The site on this target, a DinB family protein from Flavobacterium, poses a mixed chemical problem. A binder must cover a nonpolar strip running across helices while accommodating acidic side chains at one edge and basic ones at the other. All structures and changes in binding described here are computed predictions, not measurements.

Target sequence: MNRQGAVGALLDIYEQTISDLKNVIKDISDNDLTKILDKKTTNEDCRSIQTILTHVVSSGYSYAISIHNYKENNVERPEKILRLTIAEYLNDLTDVFAFTENVFKEIKDDELEQPVNSLKMQTSWGQCYDIEQITEHAIVHILRHKRQIERMKRDKL

Starting minibinder, 67 residues: MRERFLRLLIRLAYRKKNKPIIKVASRLYERVKEYDDDDDDDDEIYSDLEIIISNKLKNYDDFDIIK

In silico complex, binder last:
């Protein structure tokens, strides 16, 4: 543990989930990255490790940008990028956490919770989140997709 | 794994009331339950969180009750 307060605890746990995902993917070959492994899914984000990782990175920026825009305006989401190498995704995961950490530099512990629902962020999937809730969602999102990739490694590669 | 994670949170909350890590862990437990997908991997996610949180806490004096 190397950060202080409730913001520090959230960032420490999130950082560890990012590190754990990087450890799961670092030994996946670039050829295996792009293989279509779930041809039956209707979710395009879950057909390959490549599309899962693109989704993870894009979602991470979306969560951080939502927090930033909640306090300020004018940051647009990055375009989704399909990478051809694992090394590029390792860099993307490092970069999305660094971007998130920078957004949190302006956030104090007493800003994490918003008890009034009308003052919360509205997500595109229909939930009302304060900063703590969207960050906890981001943490669980990493872990679920890490486990999804682990299952693909075990069962289909 | 839910039972083991919940027992860990109860012990840590009792001994380390108001520590930021314990507060975040308690909320993450509830967040896993609220995820809107088939819940086949909930036990795995709780197990991952237990490991992360236990490792972050192992340098505290009263962490030894978890082992």
């Amino acid at each position: 543990m190397n950060r202080q307060g409730a913001v520090g605890a959230l960032l420490d746990i999130y950082e560890q989930t990012i590190s754990d995902l990087k450890n799961v993917i670092k030994d996946i070959s670039d050829n295996d990255l792009t293989k279509i492994l779930d041809k039956k899914t209707t979710n395009e984000d879950c057909r390959s490790i490549q599309t899962i990782l693109t989704h993870v990175v894009s979602s991470g920026y979306s969560y951080a940008i939502s927090i930033h825009n909640y306090k300020e305006n004018n940051v647009e989401r990055p375009e989704k990028i399909l990478r051809l190498t694992i090394a590029e995704y390792l860099n993307d995961l490092t970069d999305v956490f660094a971007f998130t950490e920078n957004v949190f530099k302006e956030i104090k512990d007493d800003e994490l919770e918003q008890p009034v629902n009308s003052l919360k962020m509205q997500t595109s999937w229909g939930q009302c989140y304060d900063i703590e809730q969207i960050t906890e969602h981001a943490i669980v999102h990493i872990l679920r997709h890490k486990r999804q990739i682990e299952r693909m490694k075990r069962d289909k590669l | 794994m839910r039972e083991r994670f919940l027992r860990l949170l109860i012990r840590l909350a009792y001994r380390k009331k108001n520590k930021p890590i314990i507060k975040v862990a308690s909320r993450l437990y509830e967040r896993v339950k609220e995820y809107d997908d088939d819940d086949d991997d909930d036990d795995e996610i709780y197990s991952d969180l237990e490991i992360i949180i236990s490792n972050k806490l192992k340098n505290y004096d009263d962490f030894d009750i978890i082992k």

The binder engages through its second and third helices and the loop between them. Its Ile21, Val24, Leu28, Val32, Ile45 and Leu49 cover the strip, which includes target Ile13, Ile139, Val140 and Leu143. Each trial makes substitutions in the current lead, the best binder design so far.

Trial 1 combines Leu28Gln and Asp37Ala, and predicted affinity decreases sharply. Binder Leu28, in helix 2, rests against target Ile13, Glu136 and Ile139, whereas loop residue Asp37 only grazes target Arg144. The variant cannot be placed reliably on the target. Burying a polar amide is a plausible cause, although the two substitutions are not separated.

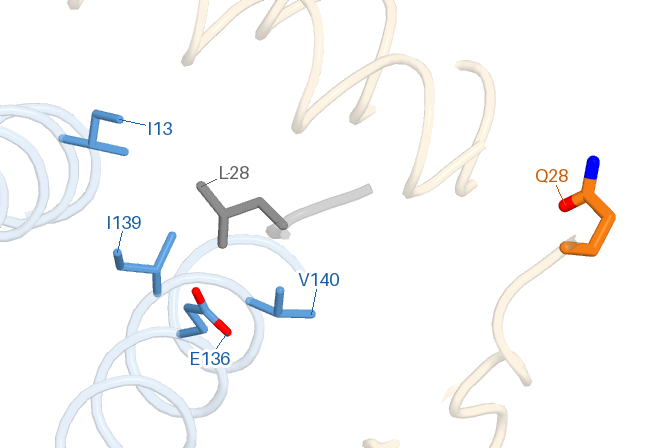
Leu28Gln, overlaid on the earlier pose, is shown with the old side chain gray, the new one orange, and target Ile13, Glu136, Ile139 and Val140 blue. Only one of the repeated predictions is pictured each time, with dashes for its possible hydrogen bonds; a bond that most other predictions lack is treated as absent in the text.

Trial 2 introduces Pro20Asn and Leu28Ile, and computed binding goes up. In helix 2, Asn20 touches target Ala6 as well as the Gly5 that proline reached. Ile28 keeps only target Glu136, while binder Tyr35 gains a hydrogen bond to that glutamate and binder Arg31 loses contact with it. Replacing a rigid proline may help the helix settle, but neither substitution can be credited alone. Both are carried forward.

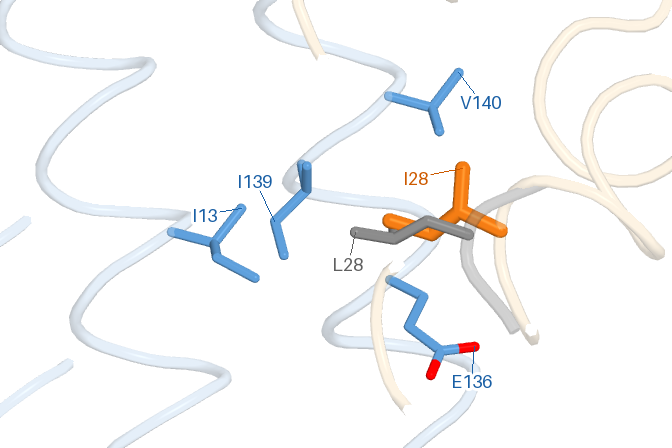
Leu28Ile is shown with target Ile13, Glu136, Ile139 and Val140.

In trial 3, Asn20Pro with Tyr35Trp gives a poorer predicted binder than the current lead. Proline gives up target Ala6. In the loop, tryptophan lacks the hydroxyl of tyrosine, loses the hydrogen bond to target Glu136 and shifts toward target His141 and Arg144; binder Asp36 also loses its salt bridge to that arginine. Either substitution could be responsible.

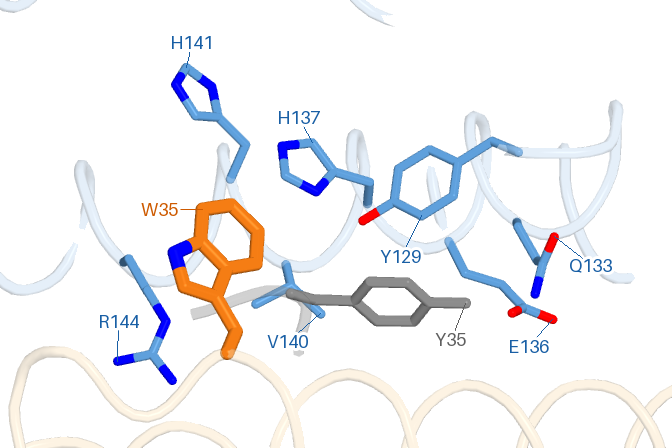
Tyr35Trp is shown with target Tyr129, Gln133, Glu136, His137, Val140, His141 and Arg144.

Trial 4 pairs Asp36Asn with Ile45Val, leaving predicted affinity about the same. The neutral Asn36 stays against target Val140 but has no salt bridge to target Arg144, and the shorter Val45 in helix 3 scarcely reaches target Leu143. These losses appear tolerable, perhaps offset by a new contact between binder Glu34 and target Gln127. The current lead stands.

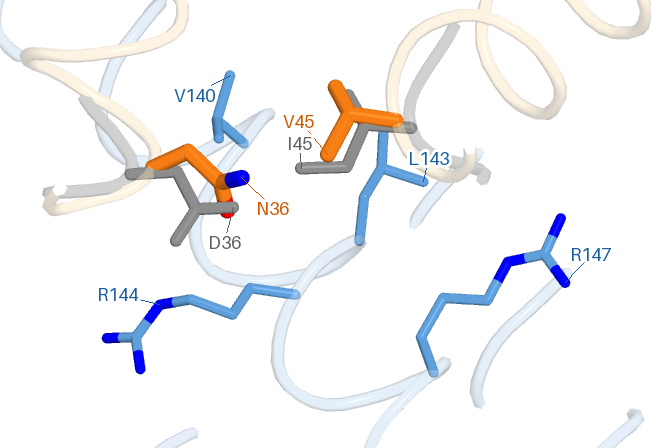
Asp36Asn and Ile45Val are shown with target Val140, Leu143, Arg144 and Arg147.

With Arg27Lys and Ile45Asn in trial 5, the modelled interaction gets weaker. Arg27 in helix 2 forms salt bridges with target Glu113 and Glu132, but lysine, with its more compact charged group, retains only the latter. Asn45 loses the hold that isoleucine had on target Leu143. Poorer charge pairing and lost nonpolar contact may both contribute.

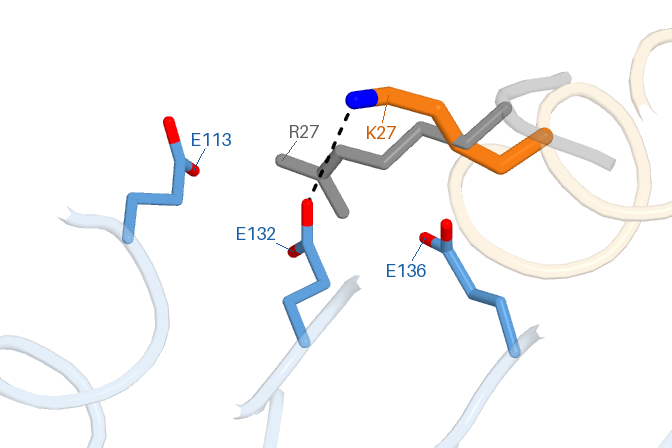
Arg27Lys is shown with target Glu113, Glu132 and Glu136.

Trial 6 tests Tyr35Asn and Asn59His, and predicted affinity is lower. The tyrosine spreads over target Tyr129, Gln133, Glu136, His137 and Val140, whereas the small asparagine merely brushes target Arg144. Binder position 59, in helix 3, has no persistent target contact with either side chain, so loss of the aromatic ring is the likelier explanation.

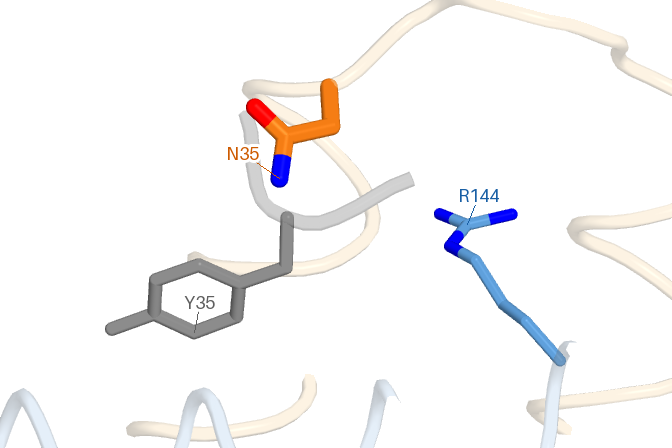
Tyr35Asn is shown near target Arg144, with the earlier binder overlaid on the new pose.

Trial 7 makes Ile52Met and Lys56Asn, and computed binding goes down steeply. In the current lead, Ile52 lies against target Ile13 and Gln16, while Lys56 contacts target Asp12 and makes a backbone hydrogen bond with target Asn2. No dependable bound arrangement emerges for the variant. This stretch of helix 3 may be an anchor, though it is unclear which residue matters more.

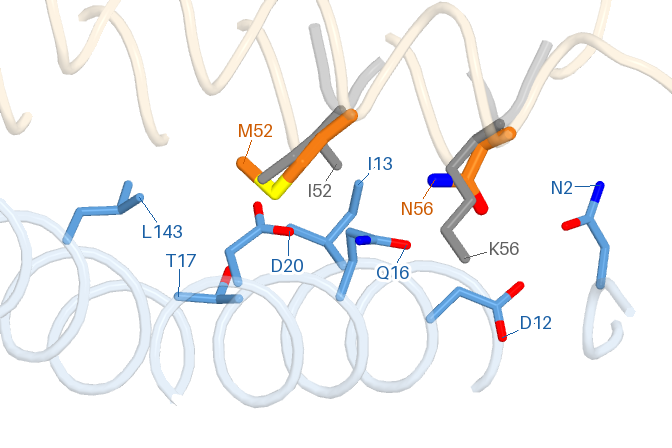
Ile52Met and Lys56Asn are shown with target residues including Asn2, Asp12, Ile13 and Gln16.

In trial 8, Val24Leu and Tyr35Trp leave the modelled interaction essentially unchanged. The larger Leu24 in helix 2 adds target Ala9 to its contacts with Leu10 and Ile13. Trp35 again covers target His137, Val140, His141 and Arg144 without the hydrogen bond to Glu136. Both substitutions may be neutral, or their effects may cancel; neither is kept.

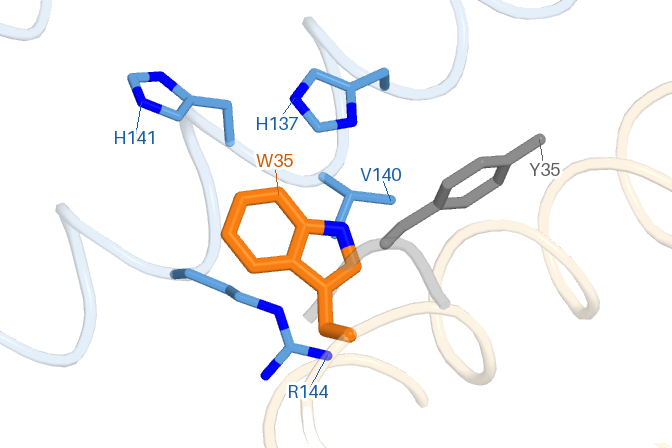
Tyr35Trp is shown with target His137, Val140, His141 and Arg144, with the earlier binder overlaid on the new pose.

Trial 9 makes the single substitution Lys23Arg, and predicted affinity increases. Lys23 in helix 2 has no stable target partner in the current lead, but arginine forms salt bridges with target Glu113 and Glu132. Its broad guanidinium group probably spans the neighbouring carboxylates more easily. Binder Val24 and Ile28 also gain nonpolar contacts, although binder Tyr35 loses its hydrogen bond to target Glu136. Arg23 joins the current lead.

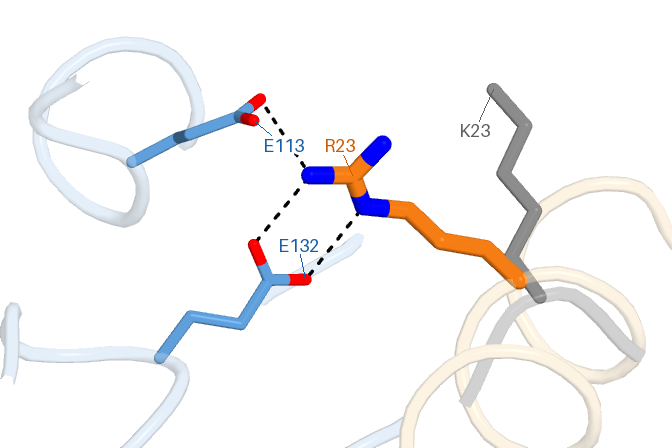
Lys23Arg is shown with target Glu113 and Glu132.

Trial 10, Phe63Glu, yields a poorer predicted binder. Neither side chain at this helix 3 position engages the target consistently, so direct contacts do not explain the result. Elsewhere, binder Arg27 loses its salt bridge to target Glu113, and binder Asp41 gains one to target Arg151. Exchanging an aromatic ring for a charge may disturb the binder's own packing.

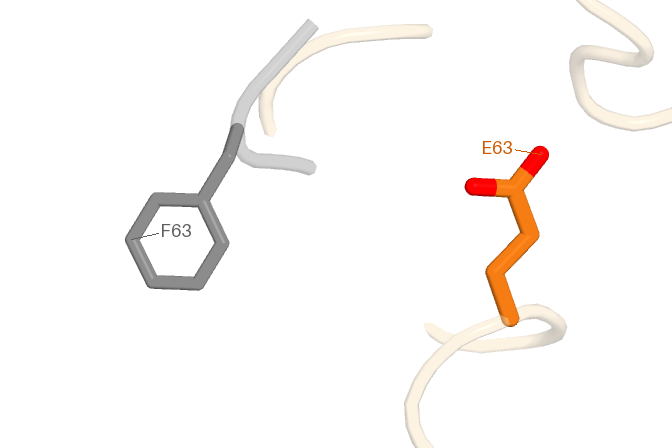
Phe63Glu is shown with the earlier binder overlaid on the new pose and no target residue near enough to draw.

Trial 11 combines Ile45Val with Phe63Glu, and computed binding goes down. Val45 preserves the contacts of isoleucine with target Leu143 and Arg144, while Glu63 stays off the interface. Because Phe63Glu is unfavorable alone, the decline need not involve the valine.

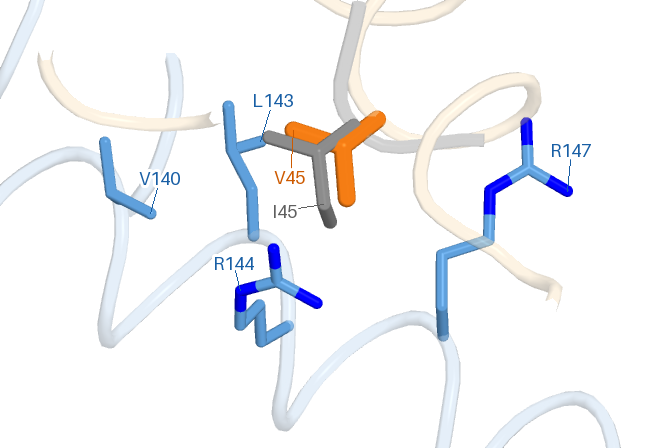
Ile45Val is shown with target Val140, Leu143, Arg144 and Arg147.

When trial 12 pairs Ile28Leu with Phe63Glu, predicted affinity holds roughly level. Leu28 keeps target Glu136 and Ile139 and gives up target Val140, which binder Arg31 now touches. Comparison with Phe63Glu alone suggests that leucine offsets the cost of the glutamate, perhaps because it suits a helix better than the β-branched isoleucine. The current lead is retained.

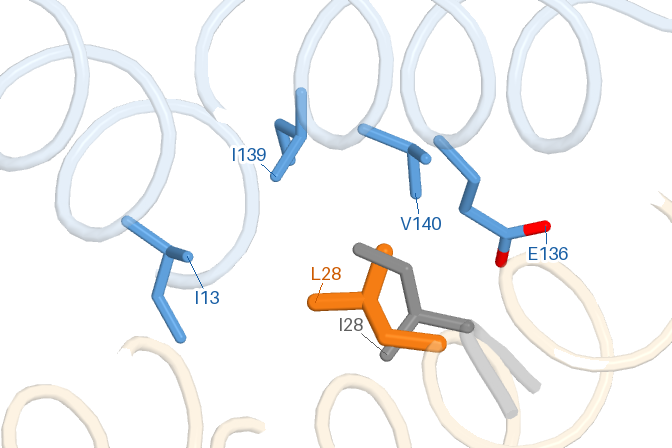
Ile28Leu is shown with target Ile13, Glu136, Ile139 and Val140.

Trial 13 introduces Ile28Leu and Tyr29Val, and the modelled interaction gets stronger. Leu28 again meets target Glu136 and Ile139 without Val140, and its helix 2 neighbour at position 29 has no lasting target contact before or after. The contacts therefore do not account for the gain. Trial 12 hints at a benefit from leucine, but the contribution of Val29 is unresolved. Both substitutions are carried forward.

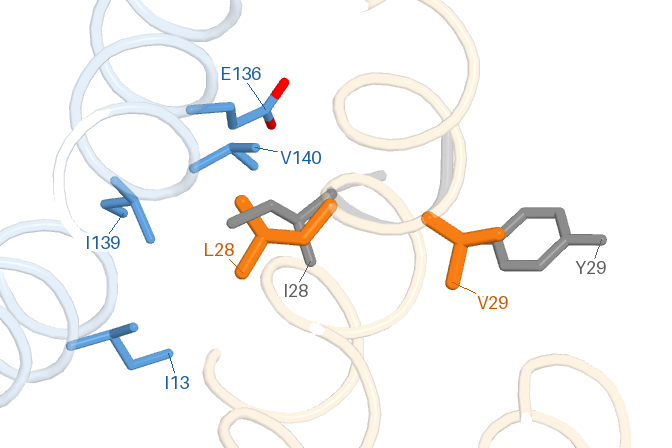
Ile28Leu and Tyr29Val are shown with target Ile13, Glu136, Ile139 and Val140.

In trial 14, with Arg31Tyr and Glu44Asn, predicted affinity decreases. Tyr31 in helix 2 hydrogen bonds to target Tyr129 and His137 but forfeits the salt bridge to target Glu136, and binder Glu34 loses its hydrogen bond to target Tyr129. Asn44 in helix 3 gains a backbone hydrogen bond with target Arg147 but lacks the salt bridge to target Arg151. The new neutral contacts apparently do not replace the charge pairs.

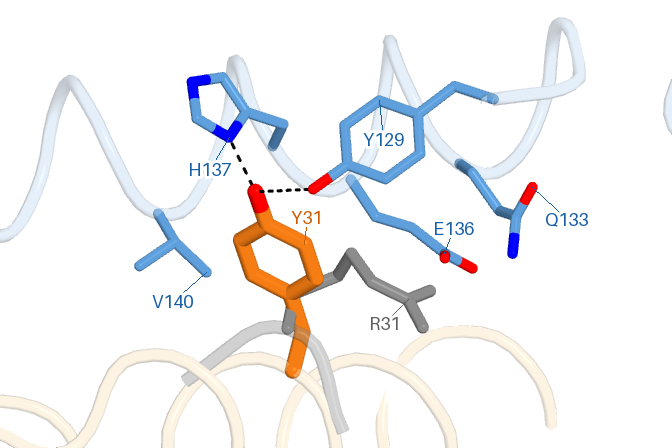
Arg31Tyr is shown with target Tyr129, Gln133, Glu136, His137 and Val140.

Trial 15 tests Leu28Phe and Asp39Leu, and the variant is a far poorer predicted binder. Phe28 reaches target Ile13 and Val140 in addition to the partners of leucine, but binder Ile21 and Val24 both lose target Ile13. Leu39, in the loop, only skims target Gln148 and Arg151, where aspartate had no regular partner. The bulky ring may crowd its neighbours off the strip, although a cost from the loop substitution cannot be excluded.

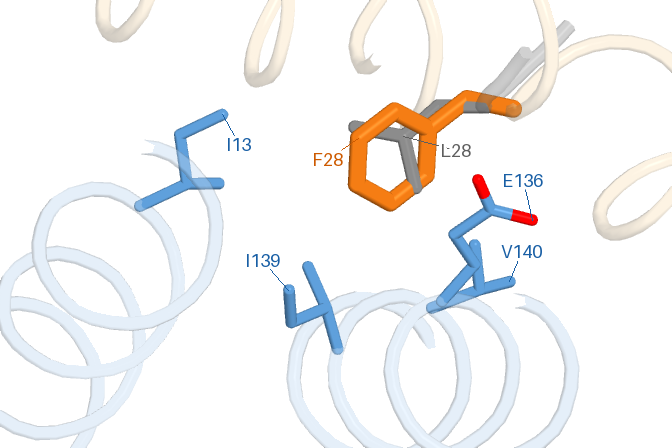
Leu28Phe is shown with target Ile13, Glu136, Ile139 and Val140.

Trial 16 makes Tyr35Met, and computed binding is about the same. Methionine keeps contact with target His137, Val140 and His141, trading a hydrogen bond to His137 for a backbone one with target Arg144. A long nonpolar side chain thus seems able to stand in for the ring. The current lead keeps tyrosine.

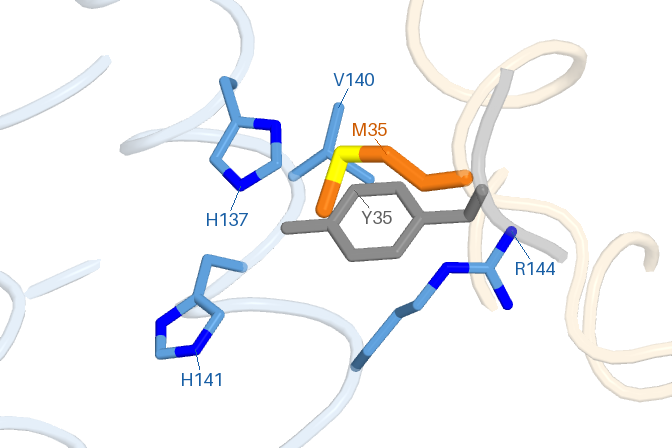
Tyr35Met is shown with target His137, Val140, His141 and Arg144.

The best design overall comes from trial 13. It carries Pro20Asn, Lys23Arg and Tyr29Val, with Leu28 restored. Its predicted affinity is far higher than that of the starting design, and its interface is modelled with confidence.

Final sequence: MRERFLRLLIRLAYRKKNKNIIRVASRLVERVKEYDDDDDDDDEIYSDLEIIISNKLKNYDDFDIIK

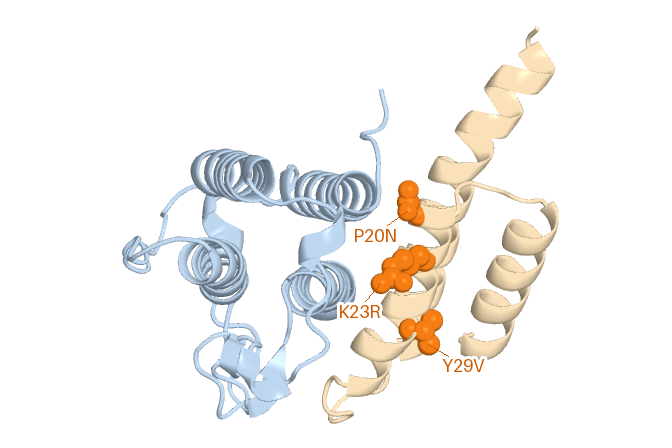
The final complex is shown with the target pale blue, the binder pale orange, and the side chains from Pro20Asn, Lys23Arg and Tyr29Val as orange spheres.

For this target, the predictions favor aliphatic side chains at binder positions 21, 24, 28, 32, 45 and 49 along the nonpolar strip, with leucine at 28 and isoleucine or possibly valine at 45. Position 35 suits a large side chain, such as tyrosine or methionine, over target His137 and Val140. At the edges, they favor binder arginines at 23, 27 and 31 facing target Glu113, Glu132 and Glu136, and binder carboxylates at 41, 42, 44 and 48 facing target Arg144, Lys146, Arg147 and Arg151. They argue against glutamate in place of binder Phe63, even though it lies off the interface. On the less certain evidence of paired substitutions, they also favor keeping binder Asn20, Ile52 and Lys56, and avoiding glutamine or phenylalanine at 28, asparagine at 35 or 45, and removal of the charges at 31 and 44.